Mutating a nanobody against a Novosphingobium helix-turn-helix protein

The target is a helix-turn-helix domain-containing protein from unclassified Novosphingobium, possibly just one domain of it.

Target sequence: MKNPMINSQLLAEQPDCASDFSKPLTLRISDVQRMTGLGRTKIYKLITNGELSIIKIGRATLIPLSSLEALLVRGQQHRS

Starting nanobody, numbered sequentially along the chain: QVQLVESGGGLVQAGDSLRLSCAASGRTYIIDDMGWFRQAPGKERERVASIDIDDGETDYADSVKGRFTISRDNAKRTLYLQMNTLKPEDTAVYYCAAFDGFGNDYWGQGTQVTVSS

A model of the two together, with the target as the first chain:
């Protein structure tokens, strides 16, 4: 399909500082707050509902970046 | 910048109720969310409940749903946790927490709740 190939080409063309080195594999809850503008209670609700995943490493509670990206994709589809 | 002081803890029997209070002071206008957390001996601190200050939306841990209610006084900077049908497994130090929009956390010193069989 033409759409997936067009998306791949667009990603290859962008020299984006945020994507130049690496994306973090995981995020702290505070990072999700800053990146999305969501408050802590709404983030907790998303975790409780299973819409955001968590990983515990020691005392750290982390959110996989892929989980946040999947959430944002679902949010775009609901708005359409 | 923000100070939190908990009160209302104590020793009660299973099935009893308690109401915890948390007085917030300082630069409280920066706070977007507040919540209650607890830590039992030998366990990690866990979320109990939280509330969005602007729209009042709440979230509860599954272990306390239907028994505990988080609320806030409209005119005051006081957070409450109404704890009903208390169980021995609710025994913990309970902490009030506040969160600003920049990812910073503010914590009280905690209040002990002990539930005996």
């Amino acid at each position: 399909m033409k759409n997936p190939m067009i998306n791949s080409q667009l990603l290859a063309e962008q020299p984006d500082c945020a994507s130049d080195f690496s994306k973090p594999l995981t995020l702290r809850i505070s990072d999700v707050q800053r990146m999305t503008g969501l408050g802590r209670t709404k983030i907790y609700k998303l975790i409780t509902n299973g819409e955001l995943s968590i990983i515990k490493i020691g005392r750290a509670t982390l959110i996989p970046l892929s989980s946040l990206e999947a959430l944002l994709v679902r949010g775009q589809q609901h708005r359409s | 910048q923000v100070q939190l002081v908990e009160s209302g803890g104590g020793l009660v029997q299973a099935g009893d109720s308690l109401r915890l209070s948390c007085a917030a002071s300082g630069r409280t206008y920066i706070i977007d969310d507040m919540g209650w957390f607890r830590q039992a001996p030998g366990k990690e601190r866990e979320r109990v409940a939280s509330i969005d200050i602007d729209d009042g939306e709440t979230d509860y841990a599954d272990s306390v749903k239907g028994r505990f209610t988080i609320s806030r006084d409209n005119a005051k900077r006081t957070l409450y946790l109404q704890m009903n049908t208390l169980k021995p497994e609710d025994t913990a130090v309970y902490y009030c927490a506040a969160f600003d929009g920049f990812g910073n956390d503010y914590w009280g010193q905690g209040t002990q709740v002990t539930v005996s069989s």

All structures and binding outcomes here come from computation, and none has been measured.

1. The first candidate changes T to H at binder position 58, in CDR2, where the backbone hydrogen-bonds to target K45. With this mutation, the binder is predicted to track the parent sequence closely. H58 keeps the bond, which needs no particular side chain, though binder D59 loses contact with target Y44. The parent stays.

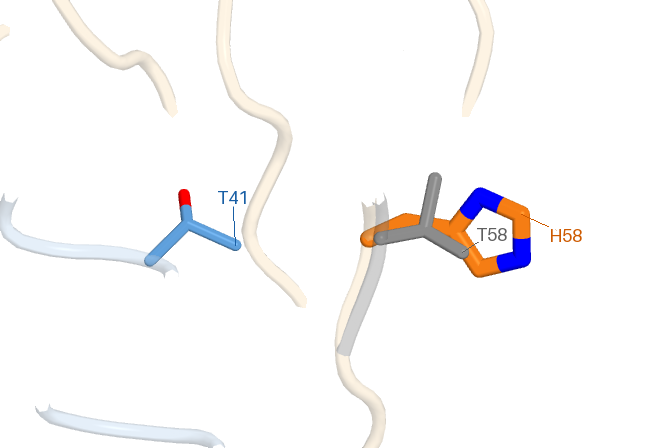
T to H at position 58 near target T41, with the old side chain gray, the new one orange and target residues blue. In every panel, a dashed line is a polar contact in that particular model; the text counts only contacts that most of the models share.

2. Next are D to A at position 33 (CDR1) and F to D at position 99 (CDR3). D33 hydrogen-bonds to target T41 and the R40 and T41 backbone, while F99 rests against target R40. The pair underperforms the parent in the prediction, and no reliable pose emerges. Alanine cannot replace those side-chain bonds and aspartate lacks the ring's broad surface, so either could be responsible.

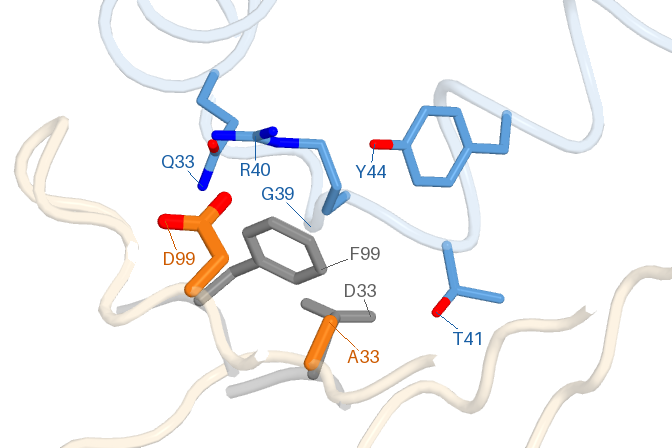
D to A at 33 and F to D at 99, overlaid on the parent pose by target G39, R40 and T41.

3. G to F at position 103 replaces a CDR3 glycine that grazes target S30, Q33, R34 and R40. The binder is modelled to hold the target less firmly, with no dependable pose. There may be too little room here for a ring.

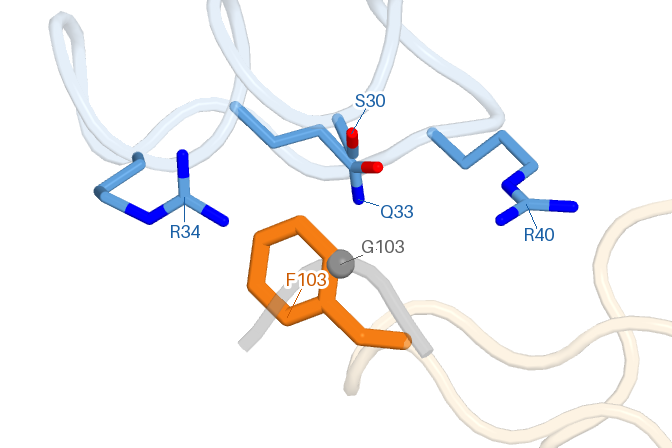
G to F at 103, with target S30, Q33, R34 and R40.

4. This candidate combines I to L at position 51, whose backbone bonds to target T41, with F to I at position 99, the residue against target R40. Together they seem to diminish predicted affinity, and placement becomes uncertain. A branched chain may suit arginine less than a flat ring does, but L51 could also contribute.

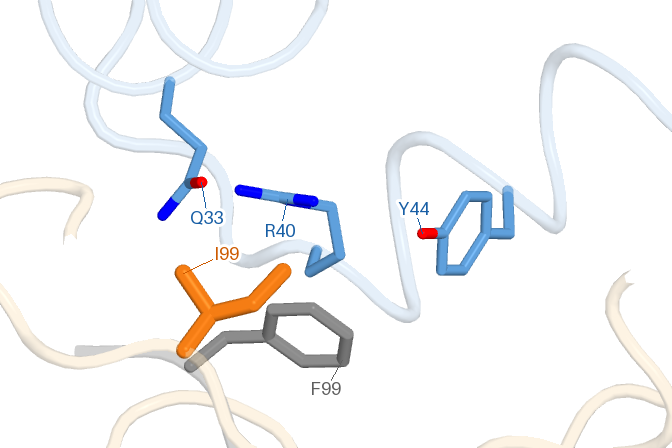
F to I at 99, overlaid on the parent pose by target Q33, R40 and Y44.

5. Here we have D to R at position 33, I to L at position 51 and D to F at position 105. D33 and I51 hydrogen-bond to target T41, and D105 forms a salt bridge with target R40. When these are introduced, the modelled complex is weaker and has no settled geometry. Removing two acids and adding a positive charge near R40 is plausibly unfavorable.

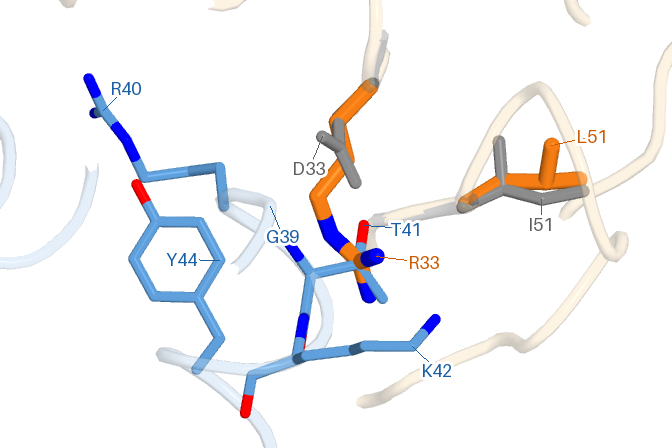
D to R at 33 and I to L at 51, overlaid on the parent pose by target R40, T41 and K42.

6. Now try S to G at position 50, D to F at position 55 and F to E at position 102. The old residues bond to target T41, K42 and R34 respectively, the last through the binder backbone. Binding drops, per the model, and no pose is trustworthy. Losing the S50 hydroxyl or the D55 salt bridge could explain it.

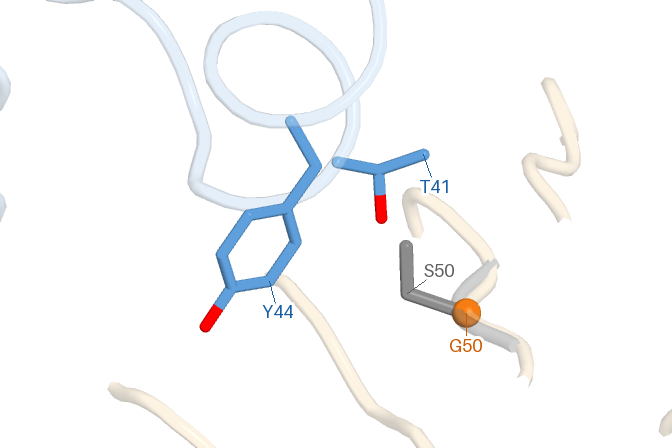
S to G at 50, overlaid on the parent pose by target T41 and Y44.

7. The mutations are S to T at position 50, G to T at position 103 and D to E at position 105. S50 bonds to target T41 and touches Y44, G103 skims the target's S30 to R34 stretch, and D105 pairs with target R40. With all three, the binder is expected to outbind the parent, and it becomes the new parent. T50 keeps the bond and the Y44 contact, E105 keeps the salt bridge, and T103 sits against target S30, Q33 and R34. Preserving polar chemistry while adding a little bulk may help, though no mutation is isolated.

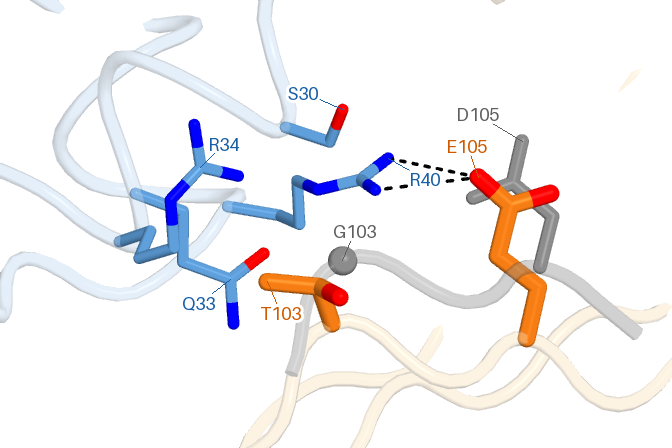
G to T at 103 and D to E at 105, with target S30, Q33, R34 and R40.

8. G to A at position 101, which brushes target Q33, comes with two reversions: T to G at position 103, against target S30, Q33 and R34, and E to D at position 105, paired with target R40. This candidate falls far below the parent in the prediction, without a credible pose. Both restored residues allowed a pose in the starting design, so I suspect the loop needs glycine's flexibility at 101.

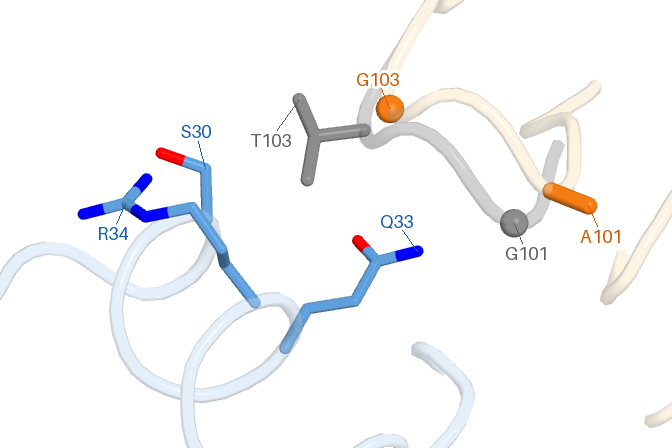
T to G at 103 and G to A at 101, overlaid on the parent pose by target S30, Q33 and R34.

9. Next come T to I at position 50 and D to L at position 52. Both old residues hydrogen-bond to target T41, and D52 also pairs with target K42. The binder is predicted to hold the target far less firmly, and its placement is unresolved. This polar patch probably needs the hydroxyl, the acid or both.

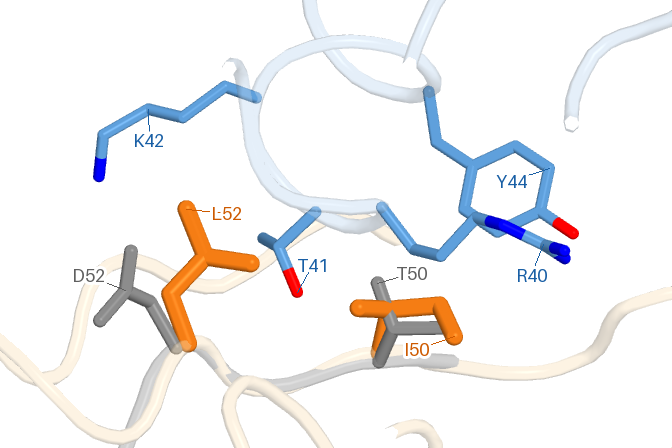
D to L at 52 and T to I at 50, overlaid on the parent pose by target T41, K42 and Y44.

10. F to Q at position 102 replaces a CDR3 residue that makes no consistent target contact in the current parent. It seems to enhance predicted affinity and is carried forward. Q102 makes no consistent contact either, so the contacts do not explain the gain.

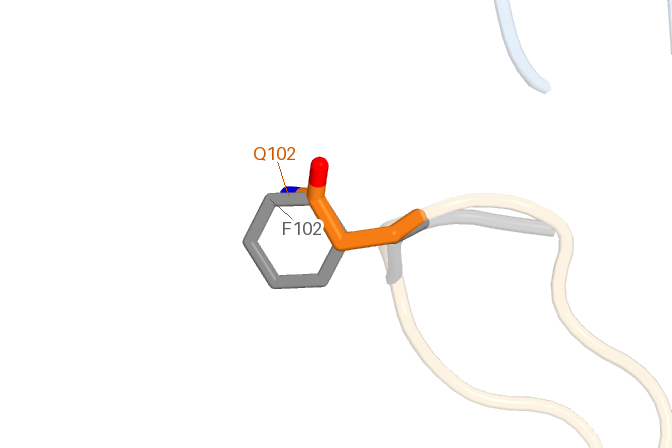
F to Q at 102, with no target residue close enough to draw.

11. This candidate has D to L at position 59 and T to G at position 103. D59 lies against target Y44 and K45 and hydrogen-bonds to T48, while T103 touches target Q33 and R34. When both are introduced, the modelled complex is tighter, making this the new parent. L59 gives up the bond but stays against Y44 and K45, whose ring and long carbon chain should suit leucine. G103 makes only glancing contact, and the Q102 backbone now bonds to target R34. Either mutation could account for the gain.

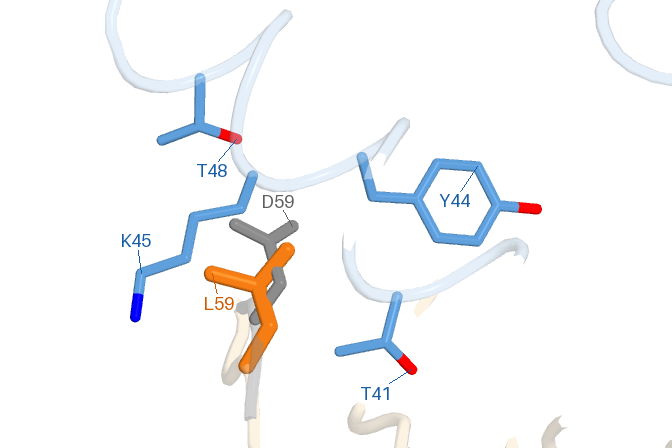
D to L at 59, with target T41, Y44, K45 and T48.

12. Try F to E at position 99 alone, replacing the ring against target R40. Binding drops sharply, per the model, leaving no reliable pose. An acid beside arginine sounds attractive, but the ring's flat surface apparently matters more, and binder D33 and E105 already supply negative charge nearby.

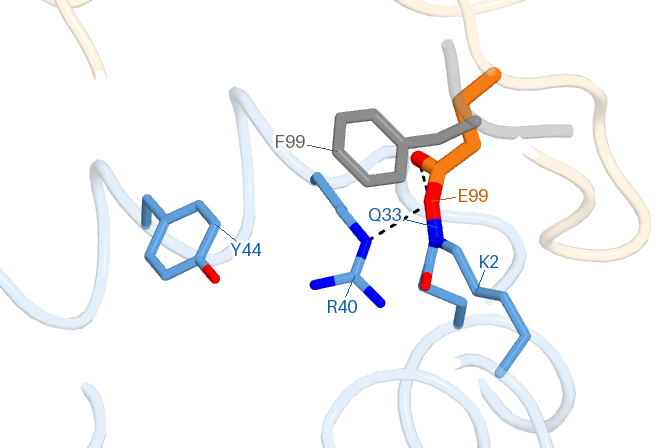
F to E at 99, with target K2, Q33, R40 and Y44.

13. Here are D to S at position 33, F to Y at position 99 and E to D at position 105. All three old residues contact target R40, and D33 also bonds to target T41. With this set, the binder is expected to underperform the parent badly. Y99 still touches R40, but S33 keeps only the bond to its backbone and D105 loses steady contact. Binder F37 and Q102 also lose contacts, while D52 gains some. The shorter side chains at 33 and 105 may not reach their partners.

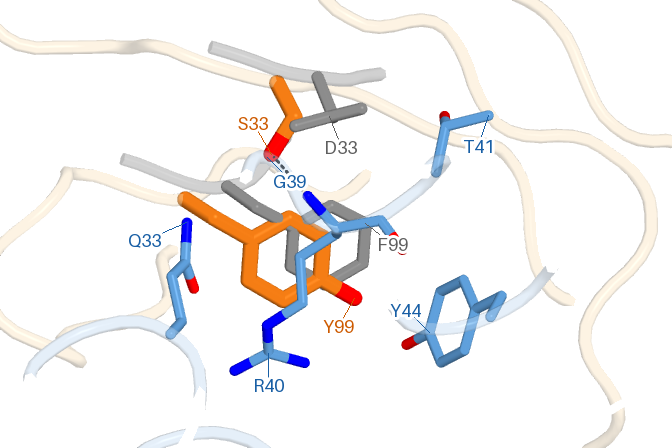
D to S at 33 and F to Y at 99, with target G39, R40 and T41.

14. D to P at position 52 replaces a residue bonded to target T41 and K42, and G to R at position 101 replaces one that grazes target Q33 and R34. The candidate underperforms the parent in the prediction. P52 merely touches T41, binder D55 also loses its K42 salt bridge, and R101 adds no real contact. Proline has neither a charge nor a backbone NH, a likely cost that new hydrogen bonds elsewhere do not offset.

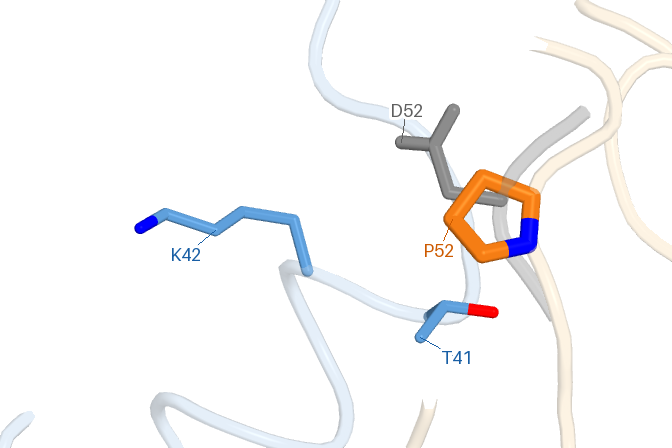
D to P at 52, with target T41 and K42.

15. Next are T to S at position 50, G to F at position 103 and E to M at position 105. T50 bonds to target T41, G103 skims target Q33 and R34, and E105 pairs with target R40. The binder is modelled to hold the target much less firmly, with no clear pose. F103 was already unfavorable alone, and methionine cannot form the salt bridge.

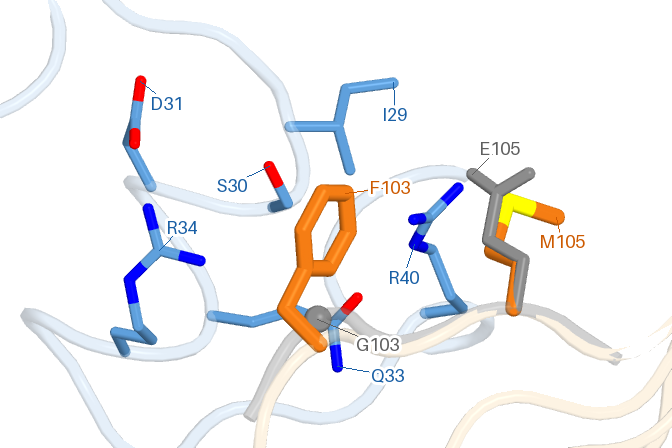
G to F at 103 and E to M at 105, overlaid on the parent pose by target Q33, R34 and R40.

16. Y to D at position 29 changes a CDR1 residue with no lasting target contact. It seems to leave predicted affinity intact, and the parent stays. D29 makes no lasting contact either, consistent with a position outside the interface.

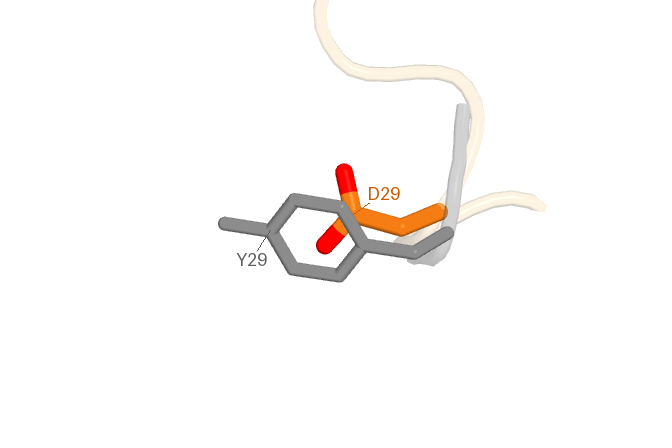
Y to D at 29, with no target residue close enough to draw.

17. This candidate has Y to S at position 29, L to D at position 59 and G to Y at position 103. Y29 has no steady partner, L59 rests on target Y44 and K45, and G103 skims target Q33 and R34. When these are introduced, the modelled complex is far weaker. D59 regains its bond to target T48 and Y103 presses on Q33 and R34, but binder D100 and Q102 lose their backbone bonds to those two residues. The ring probably displaces CDR3, and losing leucine may add to the cost.

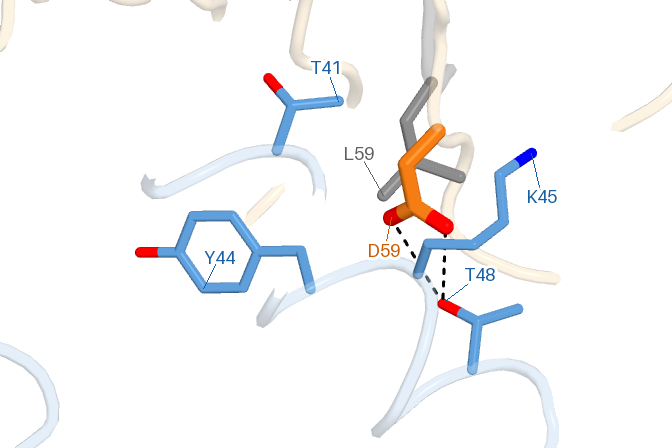
L to D at 59, with target T41, Y44, K45 and T48.

The best design overall is candidate 11, carrying T50, L59, Q102 and E105. It is predicted to bind far better than the start, with moderate confidence in the interface.

Final sequence: QVQLVESGGGLVQAGDSLRLSCAASGRTYIIDDMGWFRQAPGKERERVATIDIDDGETLYADSVKGRFTISRDNAKRTLYLQMNTLKPEDTAVYYCAAFDGQGNEYWGQGTQVTVSS

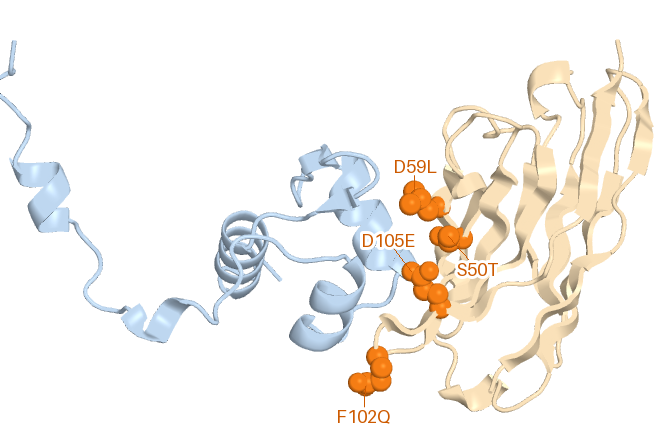
The final complex, with the target pale blue, the binder pale orange and side chains that differ from the start as orange spheres.

For this target, the predictions favor a binder that surrounds the target's R40 to K45 stretch. Target R40 and T41 are met by binder D33 as a hydrogen-bond acceptor, a ring at 99, a long acid at 105 and a hydroxyl at 50. Target K42 pairs with acids at binder 52, 55 and 57, while target Y44 and K45 suit leucine at 59, with framework F37 and R47 also against Y44. Near target Q33 and R34, the predictions favor glycine at binder 101, a small residue at 103 and glutamine over phenylalanine at 102, with backbone bonds from 100 and 102. They argue against aromatics at 103, an acid at 99 and stripping the polar groups facing target R40, T41 and K42, although that last point rests on combined mutations.